Scientist: The target is an alpha/beta hydrolase family protein: MTTFALIHGGGGSGWDFHLLVPELAARGHDAVAPDLPITDPAAGLDSFAETVLDALGDRTDVAVVGHSYGGFTAPLVAAKVRARLLVYLAGMIPAPGEPPGQWWGNTGFASPAGLNDLETYFNDVPPELARECQARGREQASREGGEPWPLPAHPDVPTRVLLCRDDRFFTRDFQRRVARERLGLEPDEIDGSHCVALSRPAELADRLISYL

The starting binder is a nanobody: QVQLVETGGGLVQAGGSLRLSCAASGRTGAIDAIAWFRQAPGTEREFVALIKASGDTKYADSVKGRFVISRDNDKNMAYLQMNSLKSEDTAIYYCGASFPIFFRNLGSPRGYDYWGQGTQVTVSS

Structure prediction before any mutation:
């Protein structure tokens, strides 16, 4: 039995995985999906990593999944627990010394023009579920955006990049380019939007378990 | 990285108009929200108006109907047309730019990653 540490994106919470957690449990795998302290102006990536480590407790067989902005936290956790697996799920791939706020410009990200949030992030999520996700959003008030990413190199942990084919925020070509440039990896692909944990939780659980 | 430069400030009589400009340079293609904030002496920066890449706008209640924000993505410019100016509009006006992070509070200065140096607007009565 592997424990999945599920790390939410910017403005999110552990609720973002509330459909994925039961699917992993049904397949015999434990999961933790803590709320990162994103509303605390004093919190940074070190506080985020510690929150995940506290939720993991004494668990020793760990797979770490970083969704979107959670990609800045996930490798810190993976290094510390010596995870068997690190997955970037539509995840932002950090670089040593690069503040998360500079990631957008340094990767050449282009904002999707003419799309609202439902169209951008939730294009395959049932509308009522998408609106509940939005209503549960939390202010990203924490300080990590201006702080250099703290690892000197990507941790030596088996790593997968999993892109969502219908993601309108991080396009397929963008994610492939960043993964190749920063990790030398070809992404795996899954059908779905940026928020695939809400739209296709069973398919996502199967895919994550297949990496073990 | 992004650099922002404000222009168009100055002295104006109450009831008058000014148009502020914010010129963006650098890695501007990733900018989602551009906003104007203002700060009078002894106060915190206060939200004035924003415009997103989607075209959506938002205004502080104190300026609704008097101020109009617009942007020209081809020129990397944002504009604040300020009409029917009052003495309480006197402040340093700052342009801010935000990259997209899901669920940012764009009504707060903390929602913005880059700032200009500010331009003074003084409304005489």

How does it sit on the target?

Colleague: Every structure and outcome here is computed; none is measured. Numbering is sequential along each chain, with no antibody scheme. CDR3 supplies most of the contact. Its Phe99, Pro100 and Ile101 gather around target Trp104, Phe102 lies against target Tyr121 and Phe122, and Phe103 meets target Gly11, Gln134 and Gly137. The CDR1 backbone hydrogen-bonds to target Ser111.

Scientist: What happens on changing binder aspartate 32 to glutamine, in CDR1?

Colleague: The variant ranks about level with the starting design, which stays. Either side chain only grazes target Ser111, so the charge probably matters little here.

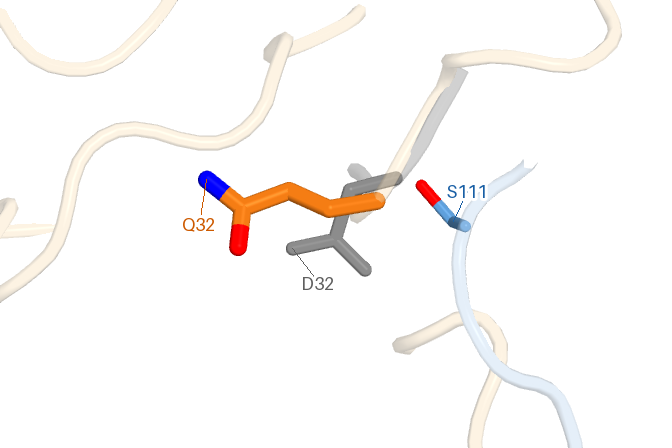
Aspartate 32 to glutamine beside target Ser111, with the old side chain gray, the new one orange and target residues blue. Each close-up shows one of several predicted models, with close polar atoms joined by dashes; the discussion ignores those that don't recur across predictions.

Scientist: And phenylalanine 102 to isoleucine, in CDR3?

Colleague: It scores about the same and is not kept. Isoleucine rests against target Tyr121 and Phe122 as phenylalanine does, suggesting that this contact needs no aromatic ring on the binder.

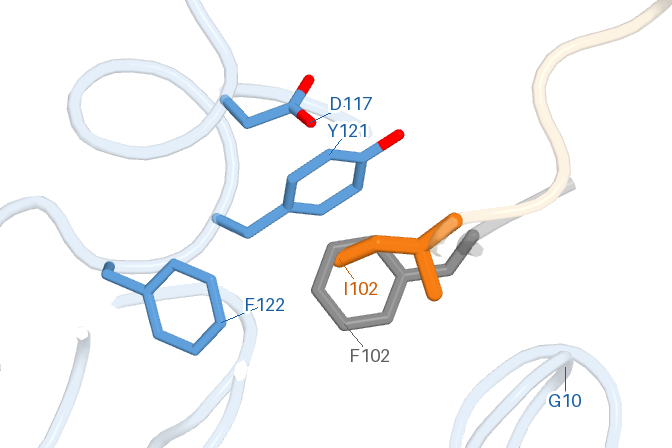
Phenylalanine 102 to isoleucine, with target Gly10, Asp117, Tyr121 and Phe122.

Scientist: What about phenylalanine 99 to leucine, also in CDR3?

Colleague: That ranks better and becomes the best design so far. Phenylalanine contacts target Trp104, while leucine keeps that contact and also reaches target Gly101. A smaller, more flexible hydrophobic side chain may settle more closely against this helix, where glycine leaves the surface open.

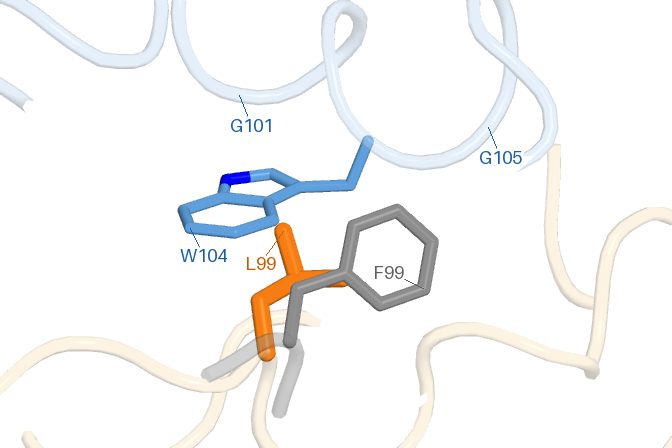
Phenylalanine 99 to leucine, with target Gly101, Trp104 and Gly105.

Scientist: With Leu99 carried forward, how does glycine 29 to glutamate fare in CDR1?

Colleague: The ranking is essentially unchanged, so glycine stays. Both residues make a backbone hydrogen bond with target Ser111. Glutamate also touches target Ala110, with no evident benefit.

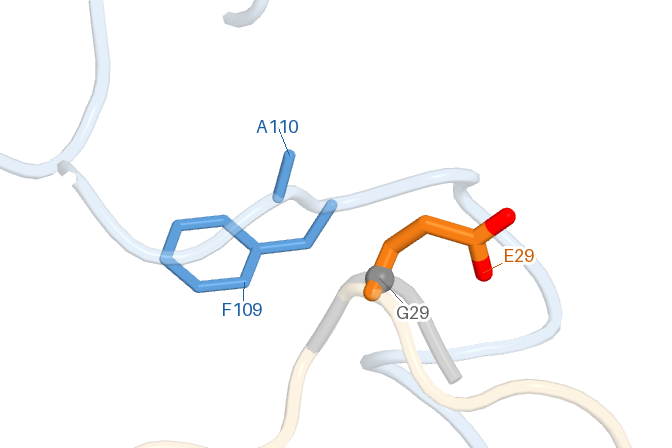
Glycine 29 to glutamate, with target Phe109 and Ala110.

Scientist: What does phenylalanine 103 to glycine do in CDR3?

Colleague: It scores far above the best design so far and takes its place. The ring's contacts with target Gly11, Gln134 and Gly137 disappear, and the glycine backbone instead hydrogen-bonds to the backbone of target Gln140. Glycine has no side chain and allows unusual backbone angles, so it plausibly lets the two loops approach closely enough to pair.

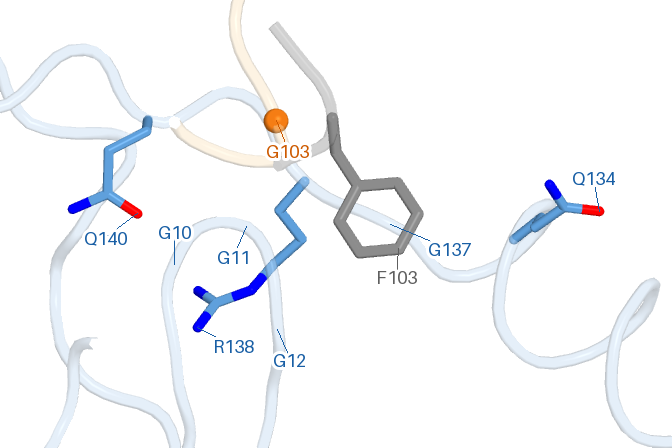
Phenylalanine 103 to glycine, with target residues including Gly11, Gln134, Gly137 and Gln140.

Scientist: The binder now carries Leu99 and Gly103. What about returning leucine 99 to phenylalanine?

Colleague: This variant ranks worse, and leucine stays. Phenylalanine still meets target Trp104 but gives up target Gly101. The preference for leucine therefore holds with either phenylalanine or glycine at binder position 103.

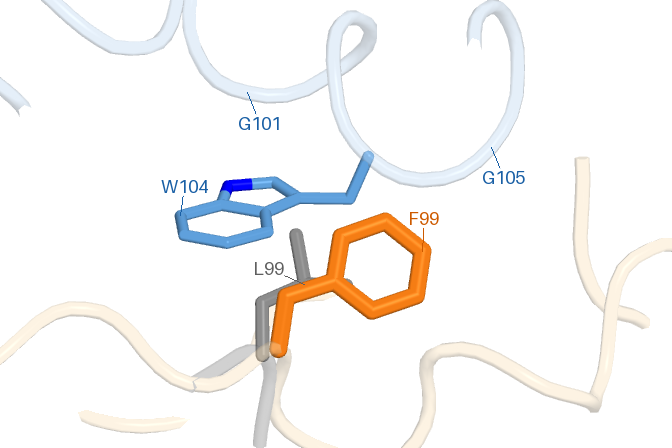
Leucine 99 to phenylalanine, with target Gly101, Trp104 and Gly105.

Scientist: And leucine 99 to glycine?

Colleague: It scores far below the best design so far and is dropped. Glycine loses target Gly101 and scarcely reaches target Trp104, probably leaving that hydrophobic surface poorly covered. CDR1 also shifts: binder Arg27 loses its hydrogen bond to target Asn106, and binder Ala30 and Ile31 lose theirs to target Ser111. New contacts elsewhere, including a hydrogen bond from binder Asn105 to target Glu139, evidently do not compensate.

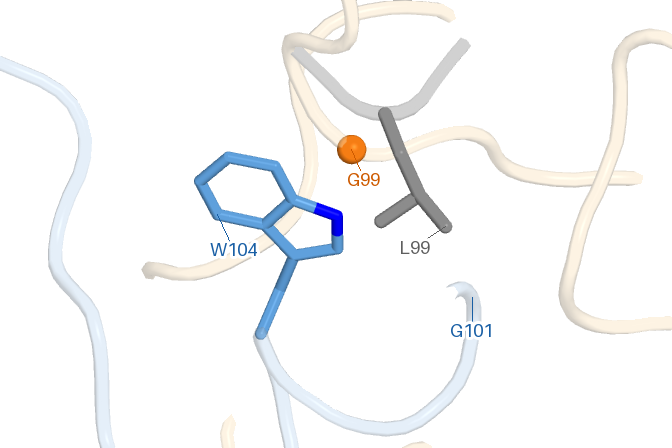
Leucine 99 to glycine, with target Gly101 and Trp104.

Scientist: How does glycine 103 to tyrosine compare?

Colleague: It ranks far worse, so glycine remains. Tyrosine lies against target Gly11 and Gly137, much as phenylalanine does, and the backbone bond to target Gln140 is gone. Binder Ile101 also loses contact with target Trp104, and binder Asn105 with target Glu139. A bulky ring here seems to prop CDR3 away from the surface.

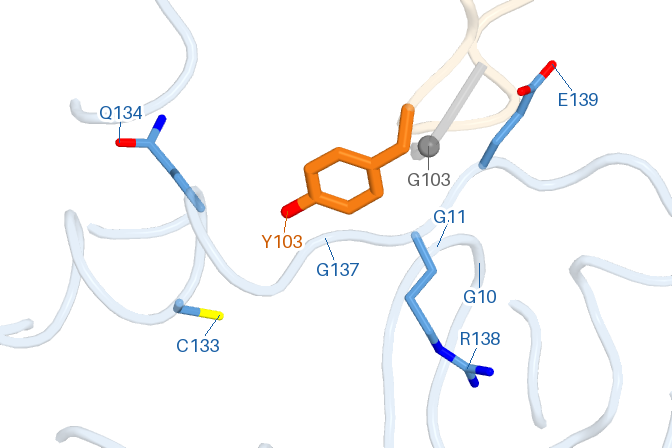
Glycine 103 to tyrosine, with target residues including Gly11, Gln134, Gly137 and Glu139.

Scientist: What about leucine 99 to isoleucine?

Colleague: That substitution scores below the best design so far and is not kept. Both isomers touch target Gly101 and Trp104, so the contacts do not explain the difference. Isoleucine branches closer to the backbone, which may make its fit less comfortable.

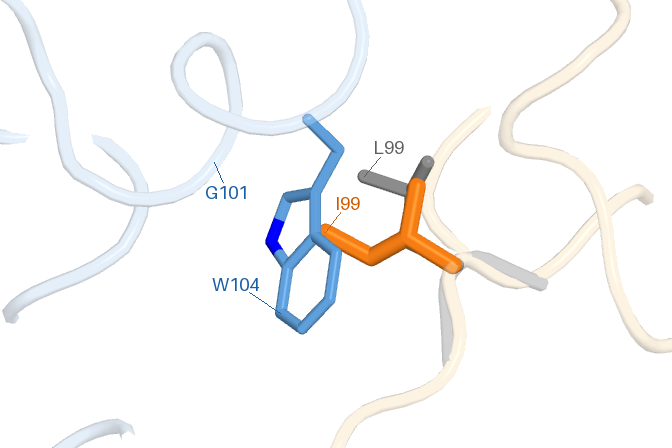
Leucine 99 to isoleucine, with target Gly101 and Trp104.

Scientist: Further along CDR3, what comes of asparagine 105 to lysine?

Colleague: It ranks about the same, and asparagine stays. Both side chains lie against target Glu139. A positive charge might be expected to suit glutamate, but no salt bridge appears in the model.

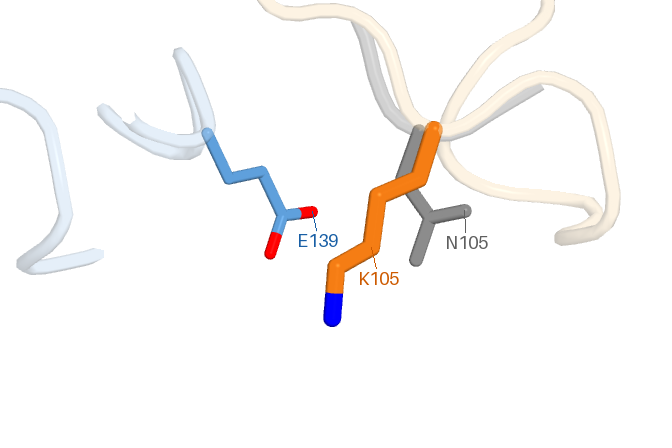
Asparagine 105 to lysine, with target Glu139.

Scientist: And phenylalanine 102 to threonine?

Colleague: The variant scores level with the best design so far, which keeps phenylalanine. In that design, Phe102 touches target Gly10, Gly11 and Tyr121, and its backbone hydrogen-bonds to that of Gly11. Threonine retains the bond and the Gly10 contact while losing the rest. This suggests that the backbone matters more here than the ring.

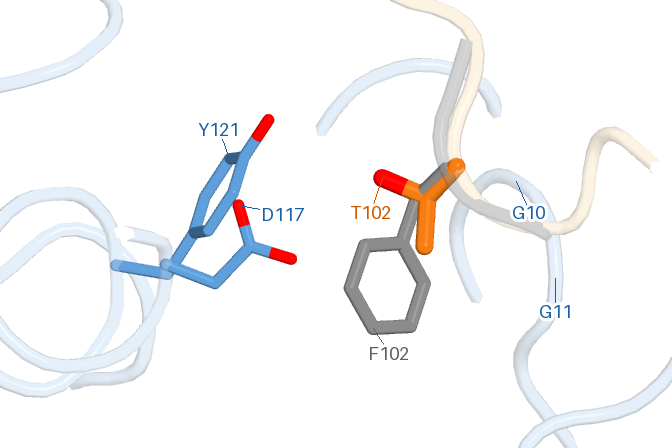
Phenylalanine 102 to threonine, with target Gly10, Gly11, Asp117 and Tyr121.

Scientist: What happens with proline 100 to tyrosine, in CDR3?

Colleague: It ranks far worse and is dropped. Proline nestles among the aromatic target residues Trp104, Phe109 and Phe169. Tyrosine keeps those partners and extends to target Ser111 and Pro112, but binder Ala30 loses its backbone hydrogen bond to Ser111. The larger ring may crowd CDR1, and the loop may miss proline's rigidity. Touching more of the target does not ensure stronger predicted binding.

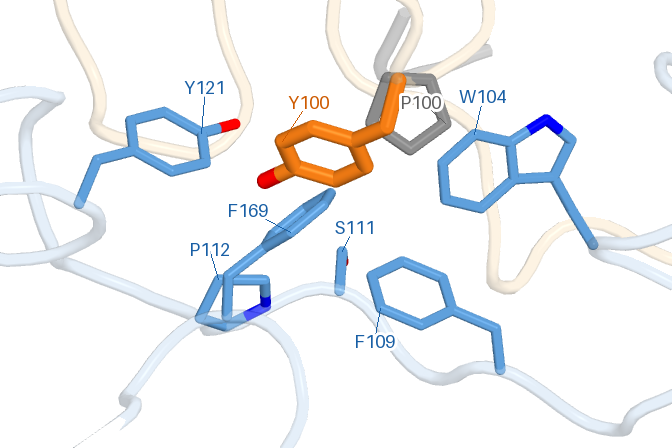
Proline 100 to tyrosine, with target residues including Trp104, Phe109, Ser111, Pro112 and Phe169.

Scientist: Back in CDR1, how does glycine 29 to histidine do?

Colleague: There is no real change in rank, so glycine stays. Like glutamate, histidine adds contact with target Ala110 and preserves the backbone bond to target Ser111. A bond made through the backbone could explain why such different residues serve equally well.

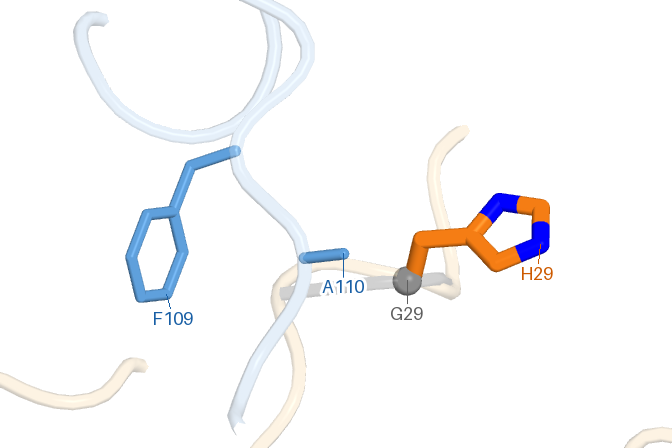
Glycine 29 to histidine, with target Phe109 and Ala110.

Scientist: What about the binder's arginine 104 to asparagine, in CDR3?

Colleague: It scores below the best design so far, and arginine is retained. Arginine only brushes target Gln140, and asparagine has no lasting target contact, so direct contacts explain little. Its neighbours move, however: binder Ile101 loses target Trp104, while binder Phe102 trades target Gly10 for Phe122 and Gln134. Arginine may help hold the loop's shape.

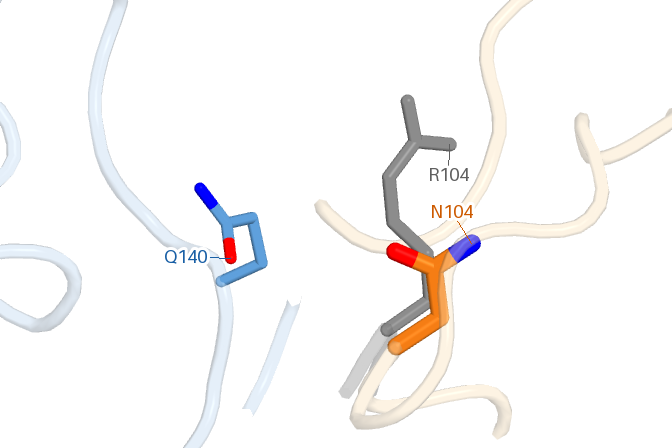
Arginine 104 to asparagine, with target Gln140.

Scientist: And asparagine 105 to arginine?

Colleague: This substitution ranks about the same and is not adopted. Arginine sits against target Glu139, as asparagine and lysine do. Positive charge here brings no predicted gain.

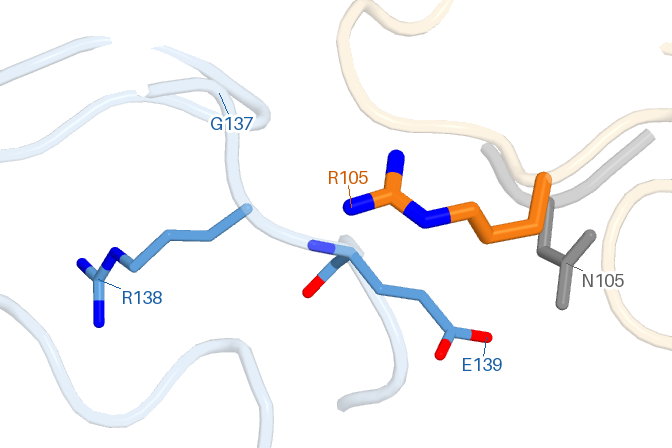
Asparagine 105 to arginine, with target Gly137, Arg138 and Glu139.

Scientist: Which design is best overall?

Colleague: The one combining phenylalanine 99 to leucine with phenylalanine 103 to glycine. It ranks far better than the start, and its interface is predicted with confidence. Its sequence is: QVQLVETGGGLVQAGGSLRLSCAASGRTGAIDAIAWFRQAPGTEREFVALIKASGDTKYADSVKGRFVISRDNDKNMAYLQMNSLKSEDTAIYYCGASLPIFGRNLGSPRGYDYWGQGTQVTVSS

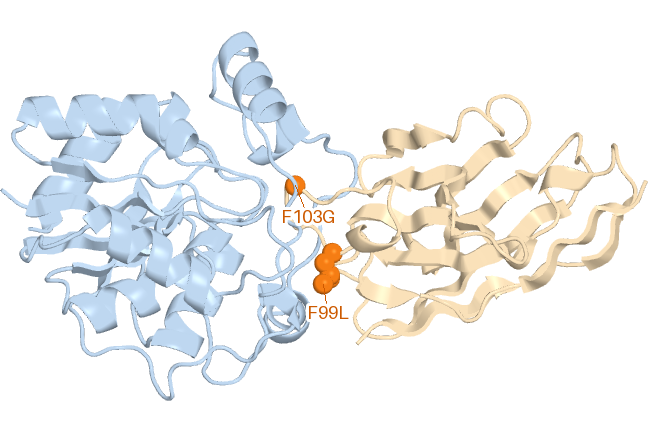
The whole final complex, with the target pale blue, the binder pale orange and the substituted positions 99 and 103 as orange spheres.

Scientist: So what does this target want from a binder?

Colleague: The predictions favor compact hydrophobic side chains around target Trp104, supplied by binder Leu99, Pro100 and Ile101. Position 99 prefers leucine to phenylalanine, isoleucine and especially glycine. They also favor close backbone pairing: binder Gly103 with target Gln140, binder position 102 with target Gly11, and CDR1 with target Ser111. The final model includes salt bridges from binder Lys52 to target Asp117 and from binder Arg110 to target Glu139, though no variant tests them.

Binder positions 29, 32, 102 and 105 tolerate the substitutions tried, without gain. The predictions favor keeping binder Arg104 despite its slight contact, and avoiding aromatic rings at binder positions 99, 100 and 103, where a close fit appears to count for more than size.